Q: The target is the CARD domain of Caenorhabditis elegans cell death protein 4: MLCEIECRALSTAHTRLIHDFEPRDALTYLEGKNIFTEDHSELISKMSTRLERIANFLRIYRRQASELGPLIDFFNYNNQSHLADFLEDYI

The starting design is a 90-residue minibinder: SEEEAKEKLKKEVKESFKKYDKVKSPEEREELKYAILDDLGNELEFAIDEKRGGPLPEKKLFKIWEKMKEKFDKGPDALIEELKEEIEKN

Predicted starting complex, target first:
Amino acid sequence: MLCEIECRALSTAHTRLIHDFEPRDALTYLEGKNIFTEDHSELISKMSTRLERIANFLRIYRRQASELGPLIDFFNYNNQSHLADFLEDYI
Amino acid sequence: SEEEAKEKLKKEVKESFKKYDKVKSPEEREELKYAILDDLGNELEFAIDEKRGGPLPEKKLFKIWEKMKEKFDKGPDALIEELKEEIEKN
């Protein structure tokens, strides 16, 4: 589970995530880190809207991850360093 | 305490709906709705986890989130009652 500071950073980032984040892009990466299971990825990817995929992604990540590092690394890998930088500024 | 958590969430819902009621664009309202639900869900999870001494199962959290979405559309009082109920029964 993320600590309170990290959960707050994700909640603060929500507006930016709505504009730029597609959770489907992160699923294989987070499965490779043993943070998501295939069942988590299936639940997220089957949501019909990006808003729903983001909501379910954040709910699952907050509970399954021990830190924001893996998500920050994904954003840098995915050429979305502005999202990575924003999260780093809040932790 | 459980009562402090309920009061915090009640205050947060009322403040959130003050902002929500000022937004006119349907798209912006939908985005703000999901941001509000994310904030409230995070606070609710903290309150429940602290009371329980551990996390709820994922399937149960998904059902709670679905209820929160439904109650959001019915207005702030309905959402407040749902949040209080989830704290009490979990």

How does it sit?

A: Every structure and binding effect here is computed rather than measured. Along binder helix 2, Y34 rests against target L51, E52 and A55, D38 reaches target S11, H14 and R62, and F46 covers target E4 and C7. The backbone of loop residue L56 hydrogen-bonds to target R63. On helix 3, W65 meets target A55 and K69 pairs with target E52. This design is the first template, and any mutant that outranks the template replaces it.

Q: Does Y34L strengthen or weaken the complex?

A: It is predicted to weaken it greatly, leaving no reliable pose. Leucine cannot make tyrosine's hydrogen bond to target E52, and probably fills the space beside target L51 less well.

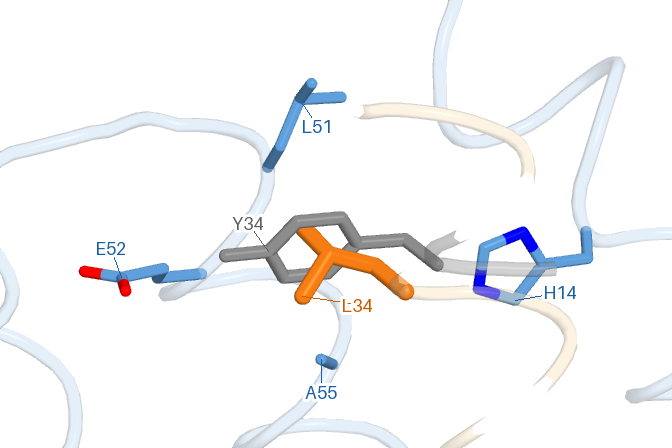
Y34L near target H14, L51, E52 and A55, with the old side chain gray, the new one orange and target residues blue. Only one of the repeated predictions is pictured each time, with dashes for its possible hydrogen bonds; a bond that most other predictions lack is treated as absent in the text.

Q: Is binding impaired by D38S?

A: Yes, predicted binding is impaired. Serine hydrogen-bonds to target R62 and the A55 backbone, but gives up aspartate's salt bridge to target R62 and its contacts with S11 and H14.

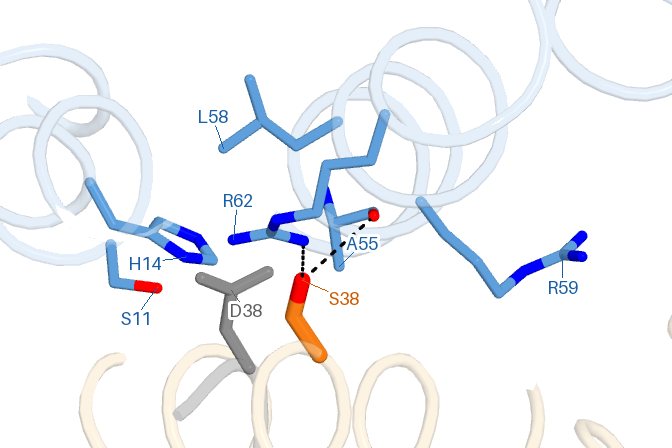
D38S near target S11, H14, A55 and R62.

Q: Is the interaction likely to be reinforced by D38T with L56Y?

A: No, likely undermined. Threonine stays against target H14 but loses S11 and R62, while Y56 keeps the backbone bond to target R63. That suggests position 38 is responsible, though neither edit is isolated.

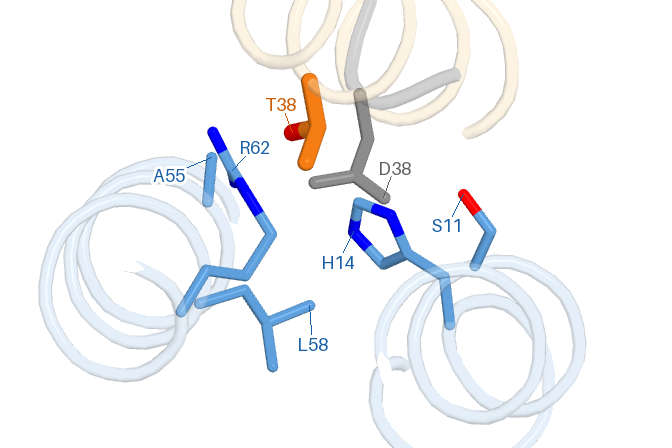
D38T near target S11, H14 and R62.

Q: Do D38Y, D39Y and L56E strengthen or weaken the complex?

A: Neither, by prediction. Y38 spreads across target S11, H14, A55, L58 and R59, perhaps offsetting the lost salt bridge. Y39 finds no lasting partner, and E56 only grazes target R63.

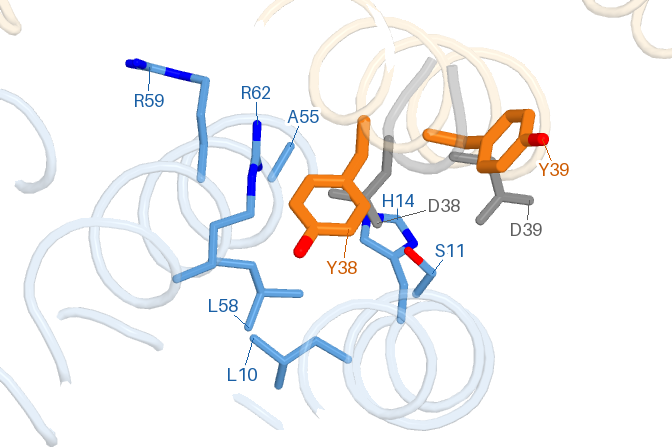
D38Y and D39Y near target S11, H14, A55, L58 and R59.

Q: Is binding impaired by Y34E with L56Y?

A: Yes, severely in the prediction, with no dependable pose. Losing the ring that lies against target L51, and putting an acid beside target E52, are plausible causes.

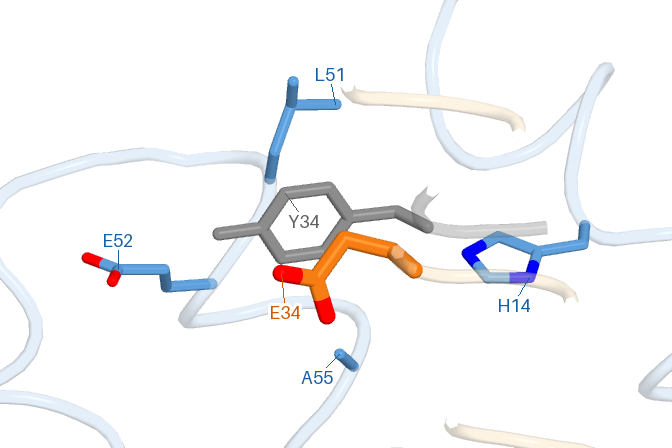
Y34E near target H14, L51, E52 and A55.

Q: Is E31F likely to reinforce the interaction?

A: No, it is expected to undermine it badly. Phenylalanine keeps target I18 and adds H19 and L51, but binder Y34 loses its hydrogen bond and its contact with target A55. The added bulk may unsettle its neighbors.

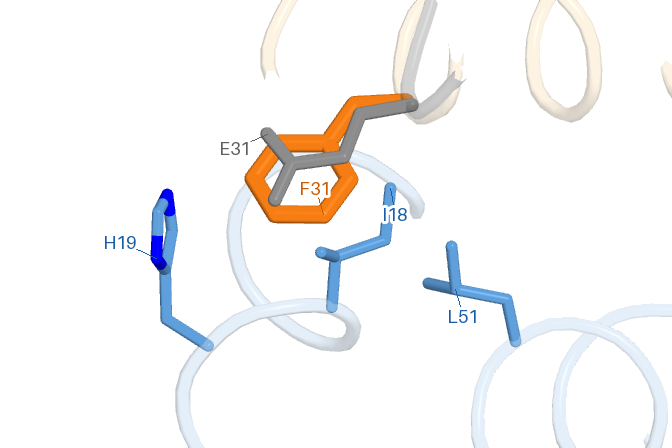
E31F near target I18, H19 and L51.

Q: Do D38S, E43I and F46N strengthen or weaken the complex?

A: Neither, as modelled. S38 and N46 largely shed their predecessors' contacts, and I43 has no regular partner. New hydrogen bonds from binder G41 and N42 to target R62 may compensate.

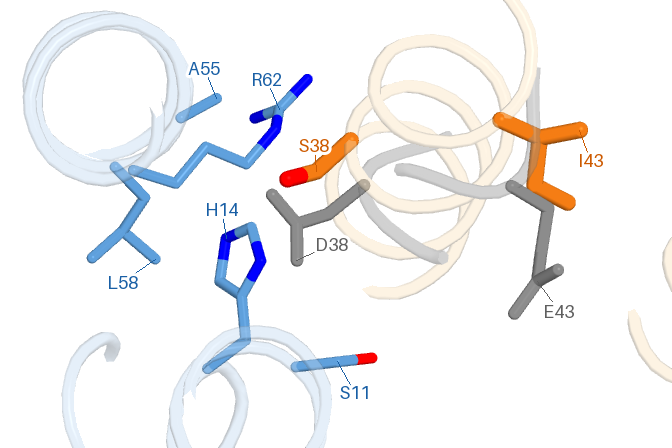
D38S and E43I, with target S11, H14, A55 and R62.

Q: Is binding impaired by Y34T, L56Q and F62Q?

A: Yes, predicted binding falls sharply, and no trustworthy pose emerges. The edits cannot be separated, but every mutant replacing Y34 has this result, suggesting that tyrosine anchors the interface.

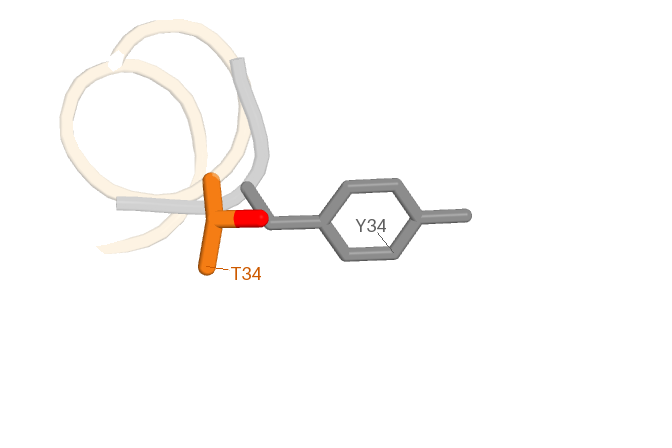
Y34T, with the old binder laid onto the new pose and no target residue close enough to draw.

Q: Are E45N, F62S and K69Y likely to reinforce the interaction?

A: No, they likely undermine it. Positions 45 and 62 only brush the target before and after. Y69 forfeits lysine's salt bridge to target E52, a plausible cost.

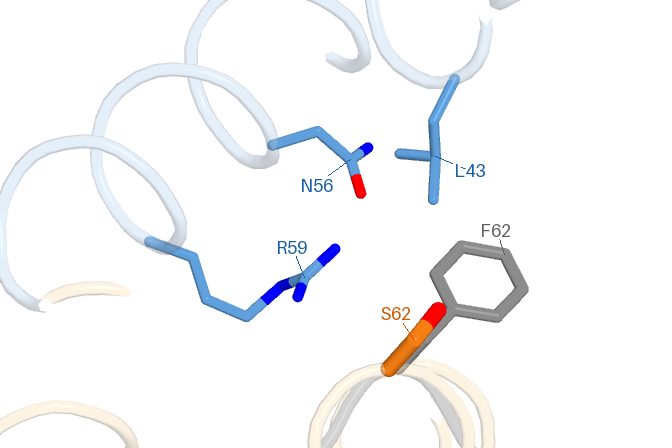
F62S near target L43, N56 and R59.

Q: Do P55K and F62M strengthen or weaken the complex?

A: They weaken the modelled complex. K55 adds a hydrogen bond to the target R63 backbone, and M62 settles against target L43 and M47. However, binder D38 loses its bond to target S11, and F46 leaves target E4 and C7, which may outweigh those gains.

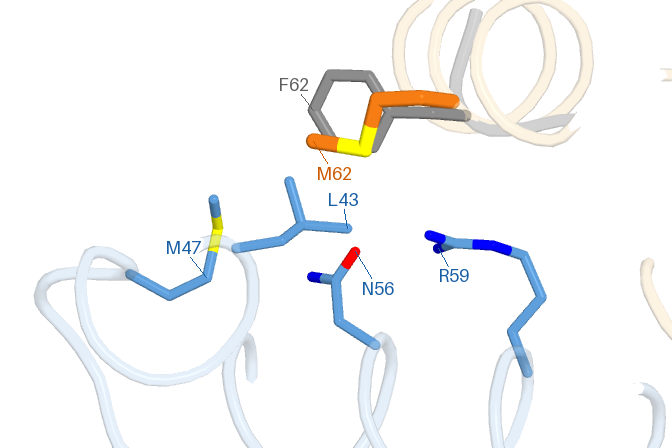
F62M near target L43, M47, N56 and R59.

Q: Is binding impaired by A35K, D38S and N42T?

A: Not at all; predicted binding is greatly enhanced, and this becomes the template. Lysine keeps alanine's contact with target H14 and reaches far enough to hydrogen-bond to target S11. T42 adds a hydrogen bond to target R62 and touches target C7, while S38 makes only glancing contact. Since D38S alone ranks worse, the benefit presumably involves its companions.

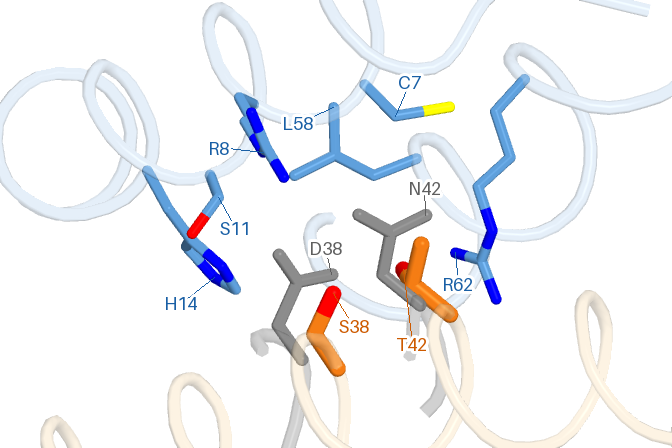
N42T and D38S near target C7, S11, H14 and R62.

Q: Are K35L and D39Y likely to reinforce the interaction?

A: No, they likely undermine it. Both old side chains hydrogen-bond to target S11, and neither replacement does, although L35 still touches target H14. This spot seems to favor well-placed polar partners.

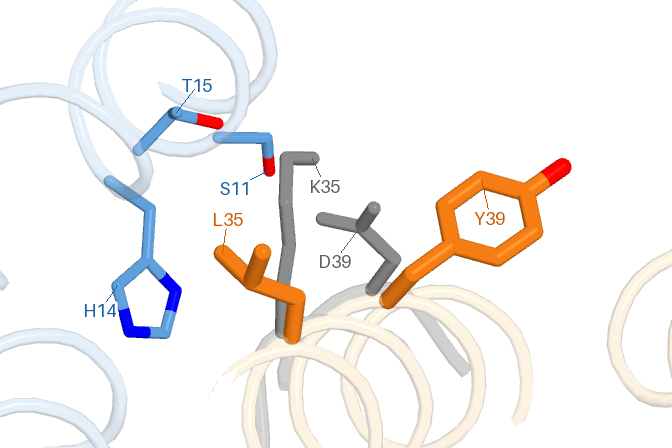
K35L and D39Y near target S11, H14 and T15.

Q: Do E45Y and E58I strengthen or weaken the complex?

A: They are predicted to weaken it greatly. Salt bridges vanish from E45 to target R62 and R63, and from E58 to target R59. Y45 lies against target R63 and I58 against target D39 and L43, apparently a poor exchange.

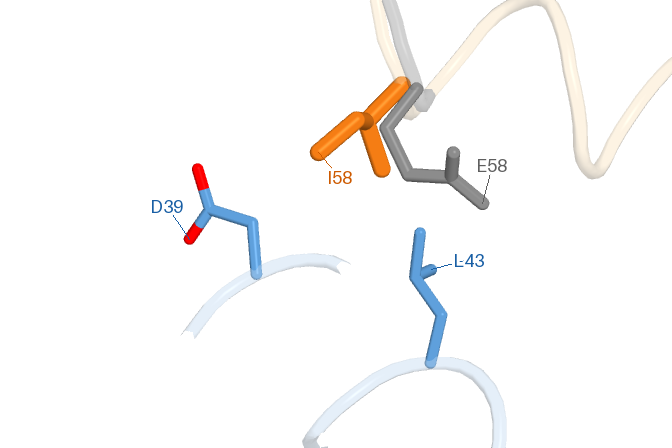
E58I near target D39 and L43, with the old binder laid onto the new pose.

Q: Is binding impaired by G41E?

A: No, computed binding is preserved. Where glycine hardly reaches the target, glutamate pairs with target R59 and R62. Binder D49 loses its bridge to target R63, however, so the changes may cancel.

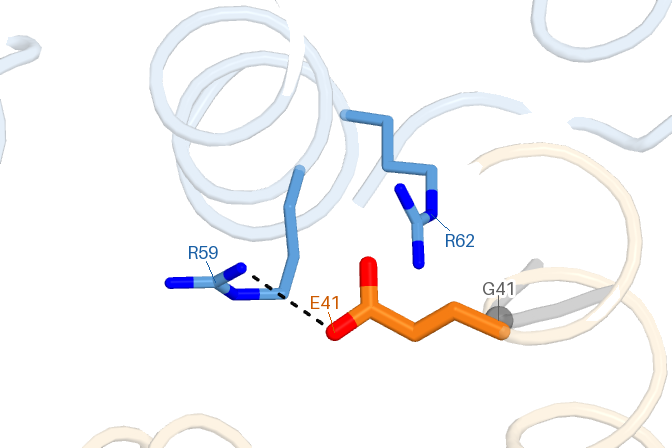
G41E near target R59 and R62.

Q: Is the interaction likely to be reinforced by Y20L with E45S?

A: Yes, likely reinforced, and both edits join the template. Position 20, on helix 1, has no lasting target contact either way, and S45 surrenders the bridges to target R62 and R63. Binder Y34 and S38 gain contact with target A55, so helix 2 may seat better, but the edited residues' own contacts do not explain the gain.

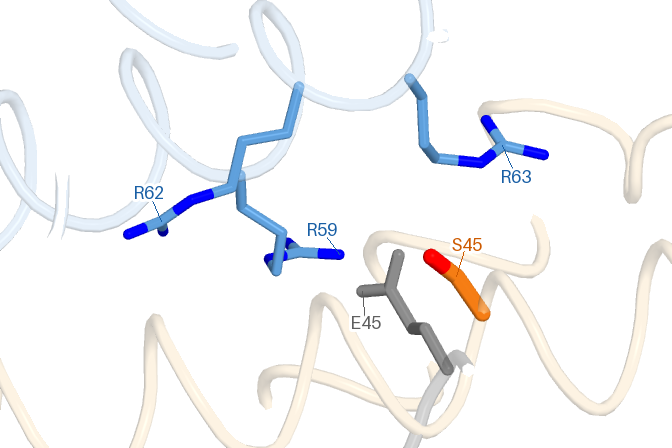
E45S near target R59, R62 and R63.

Q: Do D39E and G41E strengthen or weaken the complex?

A: They weaken it in the prediction. E39 keeps the bond to target S11, but the salt bridge with target R62 passes to E41. Binder Y34 loses target A55, and K35 its bond to target S11, hinting that the longer acids shift the helix.

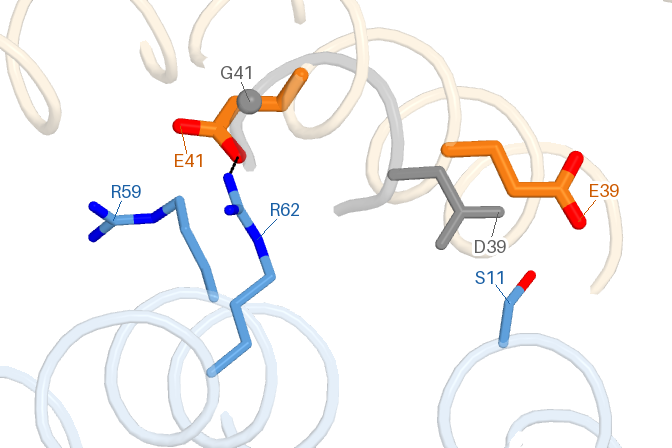
D39E and G41E near target S11, R59 and R62.

Q: Is binding impaired by T42D?

A: Yes, modelled binding is impaired. A salt bridge replaces threonine's hydrogen bond to target R62, but binder Y34 and S38 come away from target A55. The fit there may matter more than another charge pair.

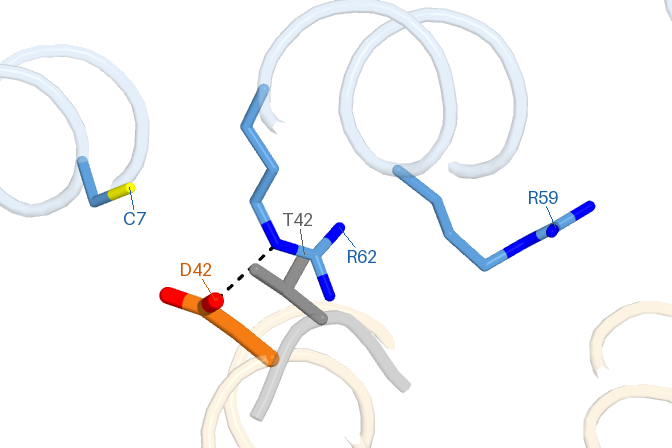
T42D near target C7, R59 and R62.

Q: Are L56Q and L61R likely to reinforce the interaction?

A: No, they likely undermine it slightly. Q56 loses the backbone bond to target R63. R61 replaces leucine's packing there with a positive charge near target R59 and R63, which probably repel it.

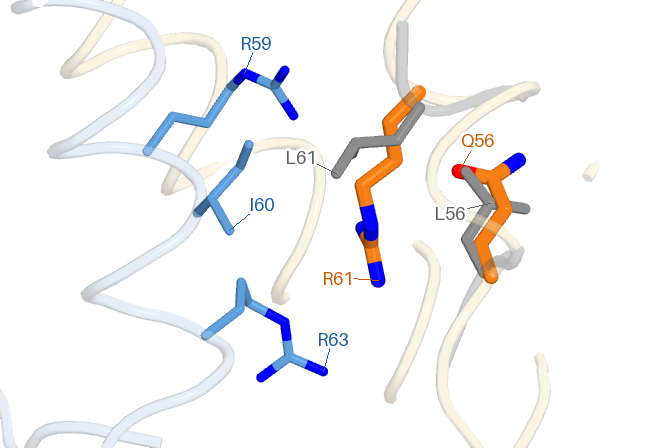
L61R and L56Q near target R59, I60 and R63.

Q: Does F62M alone strengthen or weaken the complex?

A: It is predicted to strengthen it, and enters the template. Methionine keeps target L43 and M47 while releasing N56 and I60, and binder E58 regains target R59 and I60. A flexible hydrophobic chain may leave E58 more room. The same edit ranks worse alongside P55K on the starting design, so context seems to matter.

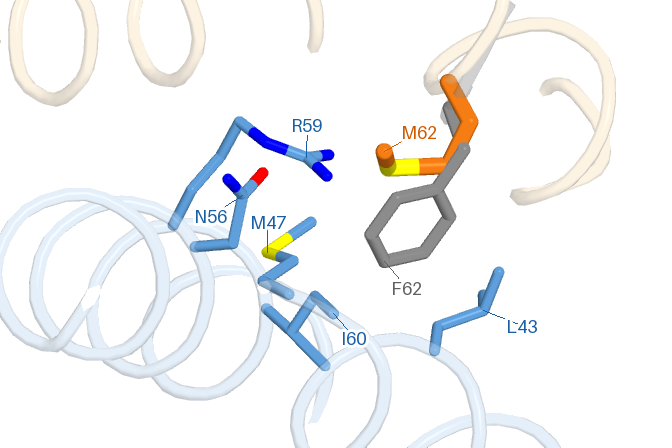
F62M near target L43, M47, N56, R59 and I60.

Q: Which design ranks best overall?

A: The one carrying Y20L, A35K, D38S, N42T, E45S and F62M, which ranks far above the start and has a confidently predicted interface: SEEEAKEKLKKEVKESFKKLDKVKSPEEREELKYKILSDLGTELSFAIDEKRGGPLPEKKLMKIWEKMKEKFDKGPDALIEELKEEIEKN

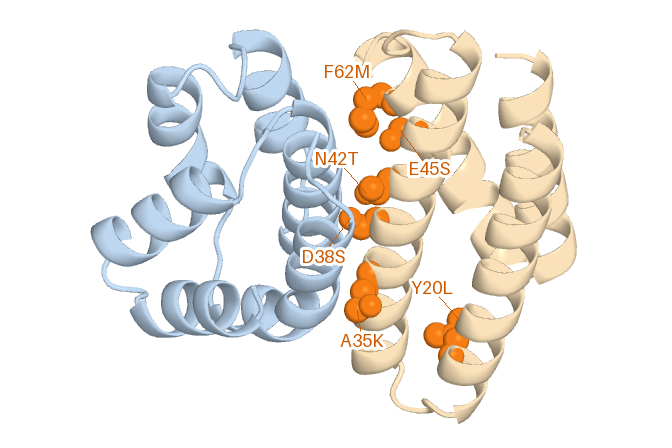
The final complex, with the target pale blue, the binder pale orange and side chains that differ from the start as orange spheres.

Q: What does this target want from a binder?

A: On helix 2, the predictions favor tyrosine at 34 against target L51, E52 and A55, and hydrogen-bonding partners for target S11, here K35 and D39. In that setting, small polar S38 and T42 suit target R62, with S45 and aromatic F46 against target R63.

On helix 3, the favored design offers acidic E58 to target R59 and R63, leucine at 61 to target R63, flexible hydrophobic M62 to target L43 and M47, and W65 and K69 to target E52.

The predictions argue against replacing Y34, putting a bulky ring at 31, or removing the acids at 45 and 58 together, and more tentatively against positive charge at 61. Acids at 41 or 42 form salt bridges without improving predicted binding, so weigh each new contact against what it displaces.